# Fitting a nanobody to a charged surface on an ASCH domain-containing protein

This site on an ASCH domain-containing protein mixes lysines and arginines with glutamates and exposed aromatic rings. A side chain that pairs with one charge can end up beside its opposite, and any polar group that gets buried needs a partner to replace the water it loses.

The target sequence: MKVLNLIIKQKYFDAILAGRKVQEFREVRPTTIKKLLQLDADGFEVEDEHGNAQPIKYDAIQFYVGYNKDRDSALVEVLGAHCEVFVDADGNPITYEYGKDKGGNPLEWWAEQVVYDLGKVLSHNIRDKSKTI

The starting binder, a 118-residue nanobody: QVQLVESGGGLVQAGGSLRLSCAASRSDDPFDYMGWYRQAPGKQRELVADITIDGLTFYADSVKGRFTIARDNAKNTAYLQMNSLKPEDTAVYYCNAGDFDDGVPGLWGQGTQVTVSS

Predicted complex (target, then binder):
């Protein structure tokens, strides 16, 4: 089973456990892309025959609320994933520049996110800060 | 209804320094990420620097070693210290901030002009 580990804010974690939030969204940024999207040897997005970026396939997401060792956590099934491109009011992709190709030309990146369809909460650990056996 | 307000832009000689600030009107829930983009006339918006709530940073190659991004989570404010400024750094600088997991595109500030004279 391939698991994506994510840090999440308490409000979104609570919504997932309550069944109010059934999708998780992760904006693709230089800090996140390597764990979200399939990349080729040159670091570019792997695309299908329709030009869609391909998410890394995960079976579940392990959510953690913050960074403390005794944090709330939950393992949640992933039913599917896809990449969405952000568009402006006219329906055009929102873009930005980052980096340069070998010829010194600016590289254009689309503003995008991965959408994970969430299934069952497989396990969770919601702990108070005082340990009791 | 949350707003980002940039400040600290201006005119400066080449080799000078400026410090940009981006203050959010929301102070009790720090953004997951805050970052700076810039746009010169006739060019596309360029990513300059990015910082996560836990302090992971990213810099464009053109600014590494010269610019430093920082944030104060208690004030929900990001800073961009720009040293050794060059004429090619002239642009409108925009703050961007958001949460990873809400499905909504990040917010943008109004921009602050930075002009570096040679």
């Amino acid at each position: 089973m391939k698991v994506l580990n994510l840090i999440i804010k308490q409000k979104y974690f609570d919504a997932i456990l309550a069944g109010r939030k059934v999708q998780e969204f992760r904006e693709v940024r230089p800090t996140t892309i390597k764990k979200l999207l399939q990349l080729d040897a040159d670091g570019f997005e792997v695309e299908d025959e329709h030009g869609n970026a391909q998410p890394i396939k995960y079976d579940a997401i392990q959510f953690y609320v913050g960074y403390n060792k005794d944090r709330d956590s939950a393992l949640v099934e992933v039913l599917g994933a896809h990449c969405e491109v952000f568009v402006d009011a006219d329906g055009n992709p929102i873009t930005y520049e980052y980096g340069k190709d070998k010829g010194g030309n600016p590289l254009e990146w689309w503003a995008e996110q991965v959408v994970y369809d969430l299934g069952k909460v497989l396990s969770h650990n919601i702990r108070d800060k005082s340990k009791t056996i | 209804q949350v707003q980002l307000v940039e400040s600290g832009g201006g005119l400066v000689q080449a080799g000078g320094s400026l410090r940009l600030s981006c203050a959010a009107s929301r102070s009790d829930d720090p953004f997951d990420y805050m970052g700076w983009y810039r746009q010169a006339p006739g060019k596309q918006r360029e990513l300059v620097a990015d910082i996560t709530i836990d302090g992971l940073t990213f810099y464009a190659d053109s600014v590494k070693g010269r610019f430093t991004i920082a944030r104060d989570n208690a004030k929900n404010t990001a800073y961009l210290q720009m040293n050794s400024l060059k004429p090619e750094d002239t642009a409108v600088y925009y703050c961007n901030a958001g949460d990873f997991d809400d499905g909504v595109p990040g917010l943008w500030g109004q921009g602050t002009q930075v002009t570096v004279s040679s």

All structures and binding effects here are computed, not measured. Residues are numbered sequentially along each chain, without an antibody numbering scheme. Each trial makes its swaps in the template, meaning the best design so far, and is compared with it.

## Trial 1: D101L and G103L

Two swaps are made in the binder's CDR3, D101L and G103L, and the predicted outcome is a steep decline. In the template, Asp101 rests on target Tyr12 and forms a salt bridge with target Arg26, although it also lies near the like charge of Glu24. Binder Gly103 only grazes the surface. The double leucine variant has no reliable pose. Lost charge pairing or added bulk could be responsible, and the template stays.

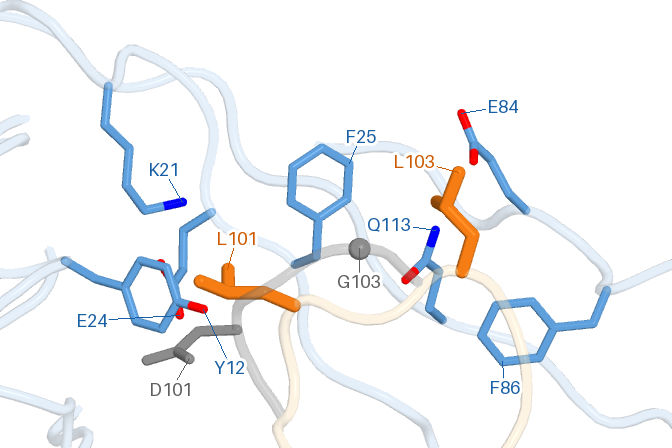
D101L and G103L near target Tyr12, Lys21, Glu24 and Phe25, with old side chains gray, new ones orange and target residues blue. Here and below, any dashes link polar atoms that lie close in one sampled model; only those that persist from model to model count as bonds in the text.

## Trial 2: F100Y

The predicted effect of F100Y on binding is positive. Phe100, in CDR3, lies against target Arg26, Arg29 and Thr32, and tyrosine keeps the contacts with Arg26 and Thr32. A hydroxyl may suit these polar surroundings, but no new hydrogen bond appears to confirm that. Tyr100 joins the template.

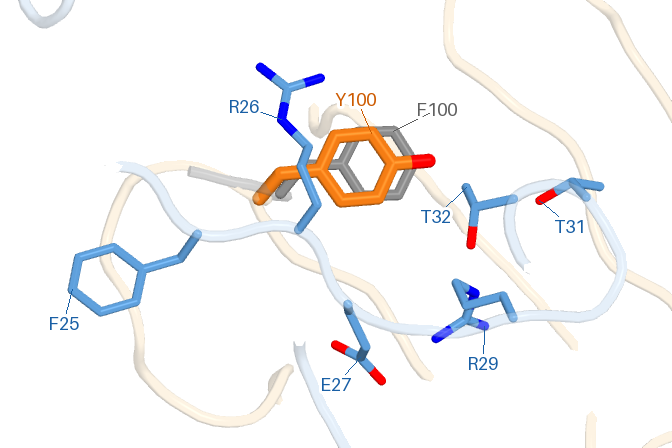
F100Y beside target Arg26, Glu27, Arg29 and Thr32.

## Trial 3: G103R and P105F

With G103R and P105F in CDR3, the target is expected to find the binder an essentially unchanged partner. Arg103 leans on target Phe25, giving up glycine's backbone hydrogen bond to Gln113. Phe105 extends proline's contact with target Phe86 to Glu27, Ile94, Tyr96 and Ala111. Nearby, binder Asp101 trades its backbone hydrogen bond to target Lys21 for a salt bridge, and binder Tyr100 leaves Thr32. Gains and losses may cancel, and neither swap is kept.

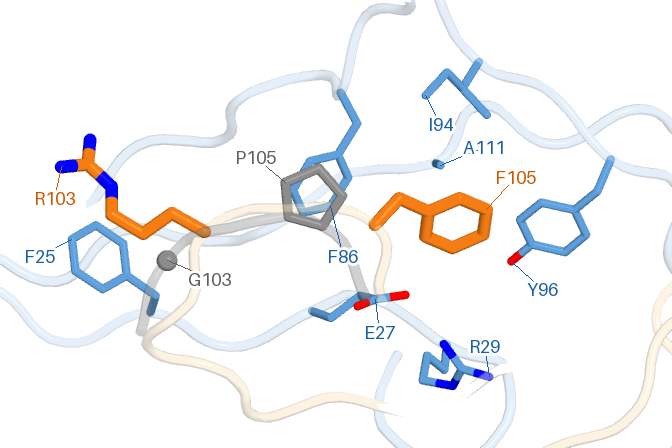
G103R and P105F near target Phe25, Phe86, Ile94 and Tyr96.

## Trial 4: V104T

The next swap is V104T, and the computed outcome is an improvement. This CDR3 position only brushes the target, at Phe86 with valine and also at Glu27 and Gln113 with threonine. Its neighbors change more: binder Asp101 gains a salt bridge to target Lys21, and binder Asp102 a hydrogen bond to target Tyr12. A polar residue of similar shape may help the loop settle. Thr104 is carried forward.

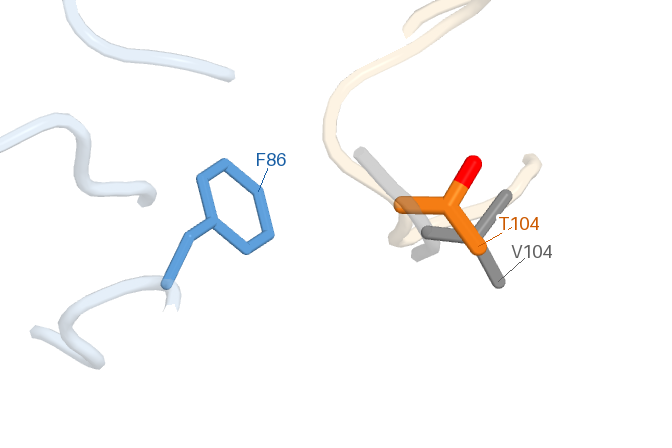
V104T next to target Phe86.

## Trial 5: Y33D and D101N

Together, Y33D and D101N have a strongly negative predicted effect. Tyr33, in CDR1, hydrogen-bonds to target Glu27 and lies against Arg29, so aspartate would bring a negative charge toward a glutamate. In CDR3, neutral asparagine cannot keep Asp101's salt bridges to target Lys21 and Arg26. No dependable complex emerges to separate these explanations, and the pair is dropped.

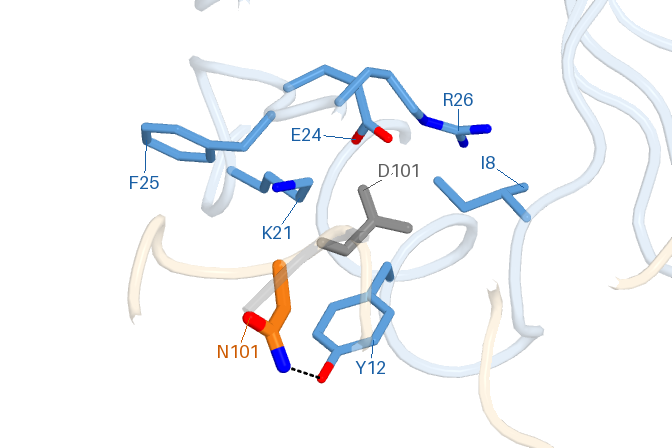
D101N among target Tyr12, Lys21, Glu24 and Arg26.

## Trial 6: D50S and D101E

If D50S and D101E go into the binder, the target is predicted to find it a far looser partner. Serine removes the charge with which CDR2's Asp50 pairs with target Arg29. Glutamate keeps the charge at 101 but lengthens the side chain, close to target Glu24. Either could hurt, and the variant's placement is too uncertain to tell which. The template is unchanged.

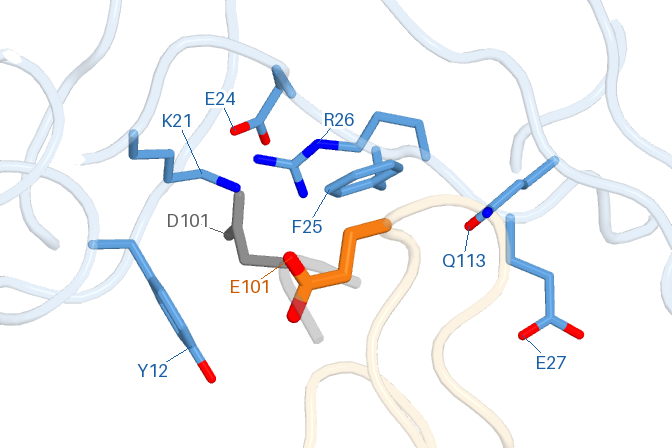
D101E, laid onto the template's pose, near target Lys21, Glu24 and Arg26.

## Trial 7: D101S and D102P

CDR3 receives D101S and D102P, and the modelled outcome is an improvement. Ser101 gives up the salt bridges to target Lys21 and Arg26, but hydrogen-bonds to Glu24, whose charge the aspartate shared. It also makes a backbone hydrogen bond to Lys21. Pro102 packs against target Tyr12, where Asp102 made a hydrogen bond.

Relief of repulsion and a stiffer loop are both plausible reasons, though neither swap is tested alone. Both enter the template.

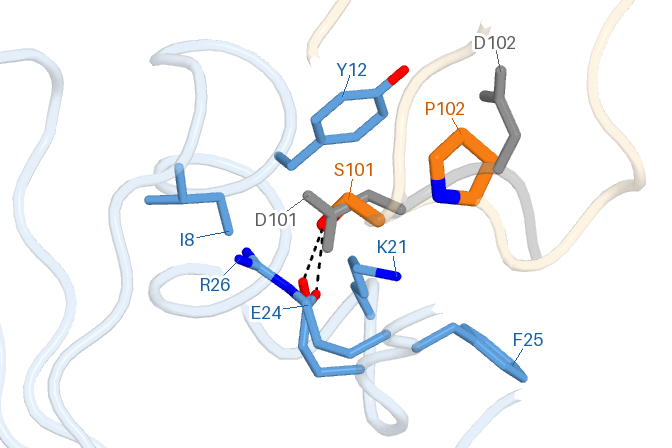
D101S and D102P near target Tyr12, Lys21, Glu24 and Arg26.

## Trial 8: P105L

The computed effect of P105L is neutral. Leucine keeps this CDR3 position against target Phe86 and reaches Ile94 as well, while binder Asp99 loses its packing on target Tyr12. As in trial 3, covering more of this hydrophobic patch brings no clear benefit. Pro105 stays.

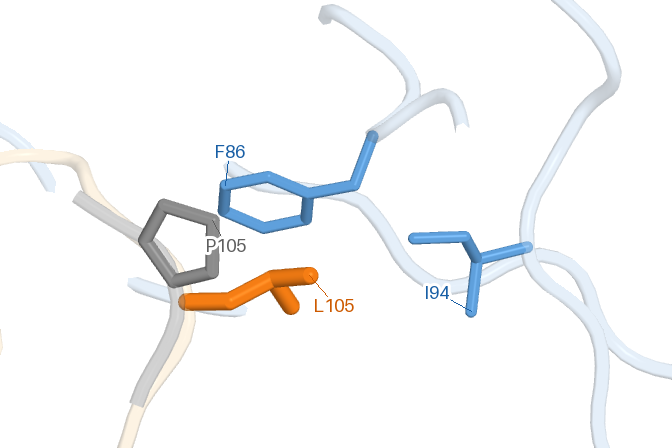
P105L beside target Phe86 and Ile94.

## Trial 9: D29E

Given D29E, the binder is expected to remain about as tight a partner. Asp29, in CDR1, forms salt bridges with target Lys9 and Lys11, whereas glutamate only skims Lys9. Exposed salt bridges compete with water and often contribute little, which may be why losing these costs so little. The template keeps Asp29.

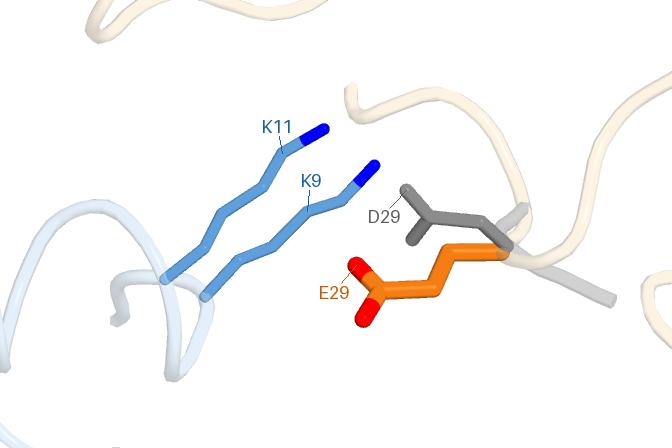
D29E near target Lys9 and Lys11.

## Trial 10: T52I

T52I is made in CDR2, and the predicted outcome is a decline. Thr52 sits against target Thr31, but isoleucine finds no lasting contact, and binder Tyr100 also loses touch with target Thr32. The larger, nonpolar side chain seems to fit this threonine-lined edge less well. Thr52 is retained.

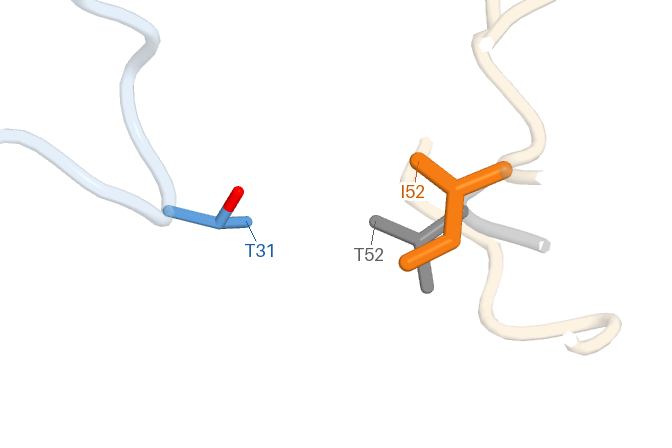
T52I near target Thr31.

## Trial 11: L56Y and S101W

The modelled effect of L56Y with S101W is sharply negative. Leu56, in CDR2, rests on target Thr31, and Ser101, in CDR3, lies among target Tyr12, Lys21 and Glu24. The variant cannot be placed with confidence. Tryptophan could well crowd the serine's space, but Tyr56 may share the blame. Both are discarded.

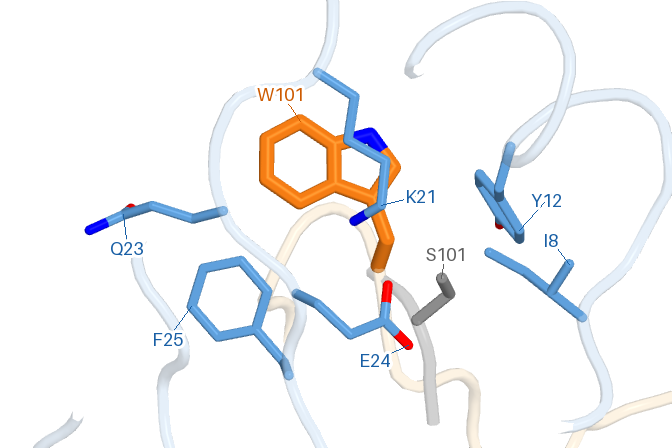
S101W among target Ile8, Tyr12, Lys21 and Glu24.

## Trial 12: F58Y

With F58Y in CDR2, the target should find the binder an unchanged partner, according to the prediction. Either ring packs against target Pro30 and Tyr98, and the added hydroxyl picks up no hydrogen bond. The ring appears to do the work, and Phe58 remains.

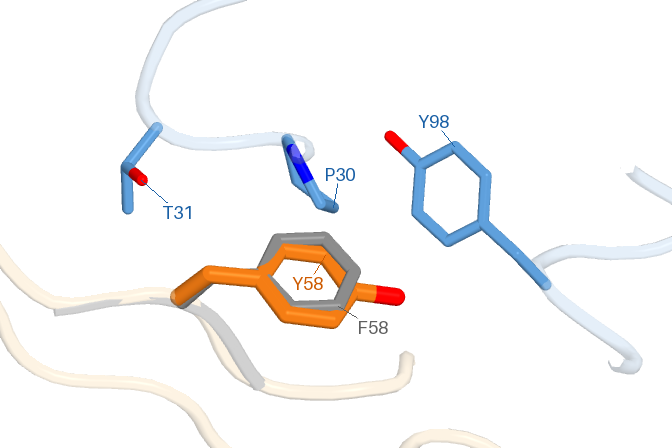
F58Y beside target Pro30, Thr31 and Tyr98.

## Trial 13: G103N

G103N is introduced into CDR3, and the computed outcome is a large decline. Gly103 hydrogen-bonds to target Gln113 through its backbone. Asparagine also bonds to Gln113 and adds packing on Phe25, while binder Ser101 gains contacts and binder Pro105 comes off target Phe86.

These contacts do not readily explain so large a drop. Backbone strain is possible, but arginine was tolerated here alongside Phe105 in an earlier template, so glycine is not an absolute requirement. Gly103 stays.

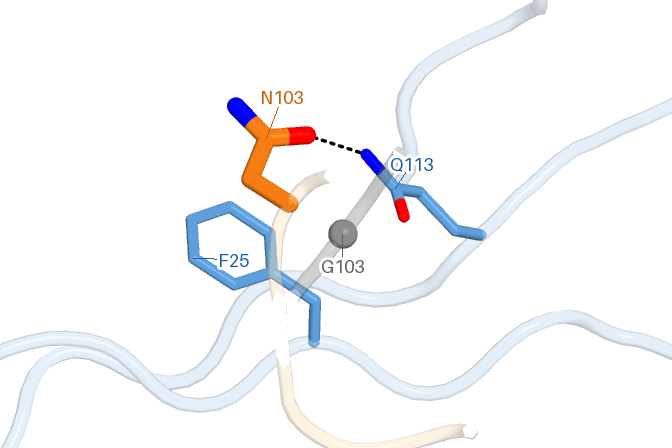
G103N near target Phe25 and Gln113.

## Trial 14: D50K and G103A

The predicted effect of D50K plus G103A is strongly negative, and no trustworthy pose results. In CDR2, lysine replaces the acid that pairs with target Arg29, which would turn attraction into repulsion. In CDR3, alanine restricts the backbone that bonds to target Gln113. The charge reversal is an obvious suspect, but trial 13 shows that position 103 can be sensitive by itself. Neither swap is adopted.

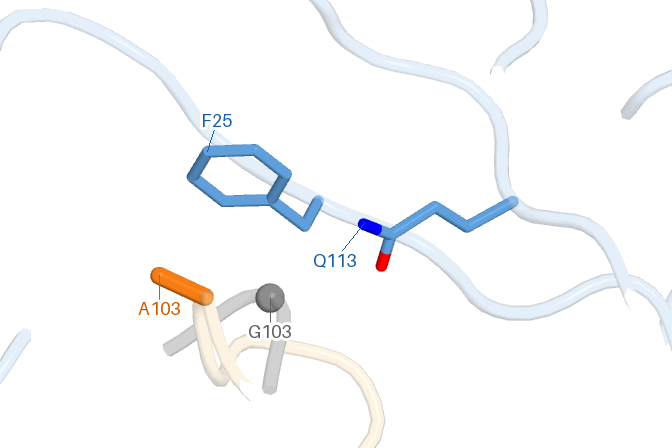
G103A, laid onto the template's pose, near target Phe25 and Gln113.

## Trial 15: S101T

If S101T is engineered into CDR3, the target is expected to find the binder a much looser partner. Threonine retains the hydroxyl that could bond to target Glu24 and adds only a methyl group, yet no convincing complex is found. Branching next to the backbone may crowd the space by target Tyr12 and Lys21, or bend the loop unfavorably. Ser101 is kept.

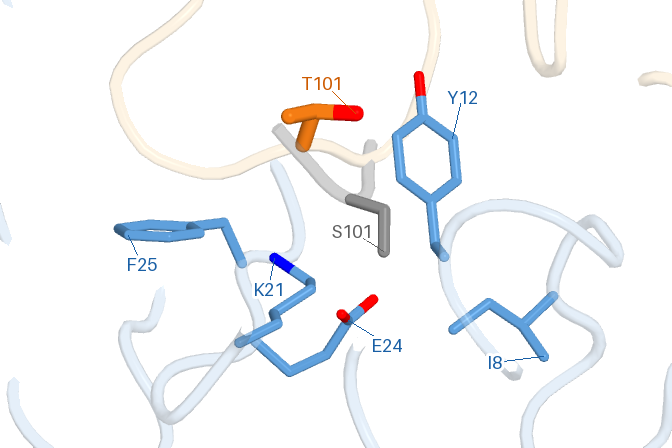
S101T, laid onto the template's pose, among target Tyr12, Lys21 and Glu24.

## Trial 16: Y100F and S101D

Y100F and S101D restore two starting residues in CDR3, and the predicted outcome is a steep decline. Phe100 still lies on target Arg26 and Glu27 but loses Thr32. Asp101 forms a salt bridge with target Lys21, yet puts a like charge where serine hydrogen-bonded to Glu24. Binder Asp54 also loses its hydrogen bond to target Tyr67. The result agrees with trials 2 and 7 without apportioning the loss, and the template stands.

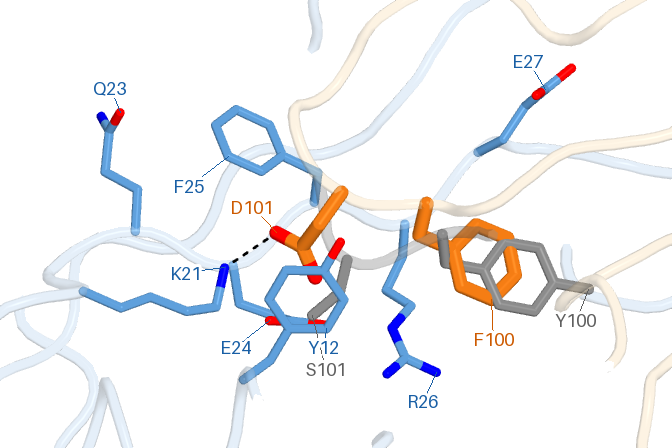
Y100F and S101D near target Tyr12, Lys21, Glu24 and Arg26.

## Trial 17: D54Y and N96E

The computed effect of D54Y with N96E is negative. In CDR2, Tyr54 spreads over target Ile7, Gly66 and Tyr67 but lacks aspartate's hydrogen bond to Tyr67. In CDR3, Glu96 turns asparagine's hydrogen bond to target Arg29 into a salt bridge. Meanwhile, binder Thr52 and Leu56 both leave target Thr31. A displaced CDR2 may outweigh the gains, though either swap could be the cause. Neither is kept.

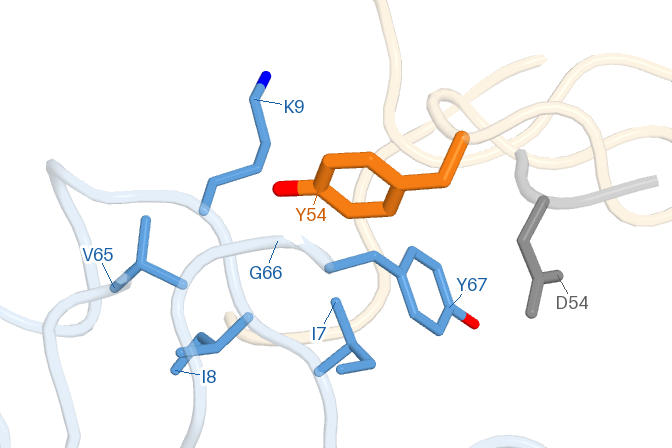
D54Y near target Ile7, Gly66 and Tyr67.

## The resulting design

The best design is the template from trial 7, carrying F100Y, D101S, D102P and V104T, all in CDR3. It is predicted to bind far better than the starting nanobody, with a confidently modelled interface.

Its sequence: QVQLVESGGGLVQAGGSLRLSCAASRSDDPFDYMGWYRQAPGKQRELVADITIDGLTFYADSVKGRFTIARDNAKNTAYLQMNSLKPEDTAVYYCNAGDYSPGTPGLWGQGTQVTVSS

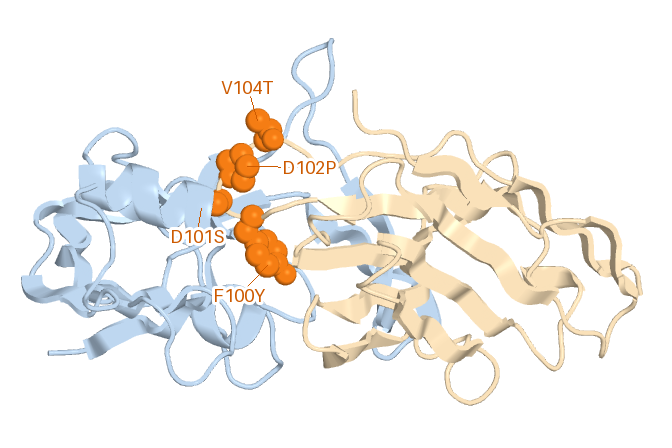
The final complex, with the target pale blue, the binder pale orange and side chains that differ from the start as orange spheres.

## What this target wants from a binder

The predictions favor a compact CDR3 with carefully placed polar groups. They prefer tyrosine at binder position 100, against target Arg26, Glu27 and Thr32, and threonine at 104. At 101 they favor serine, small enough to fit and able to bond to target Glu24, paired with Pro102 against target Tyr12. Glycine is the safest choice at 103.

Outside that stretch, the modelled interface uses binder Asp50 and Asn96 to hold target Arg29, Tyr33 to bond to Glu27, and Asp99 to engage Lys9 and Tyr12. In CDR2, Thr52 and Leu56 meet target Thr31, Asp54 bonds to Tyr67, and either phenylalanine or tyrosine at 58 covers Pro30 and Tyr98. Framework residues Tyr37, Gln44, Arg45 and Leu47 line the target strand around Tyr96 and Glu97. Of these supporting positions, only 52 and 58 are varied alone, so the others' importance is inferred.

The predictions argue against threonine at binder position 101, asparagine at 103 and isoleucine at 52. Paired swaps also suggest avoiding bulk at 101 or loss of the acid at 50. Positions 29 and 105 are more forgiving, but the longer side chains tried there bring no predicted gain.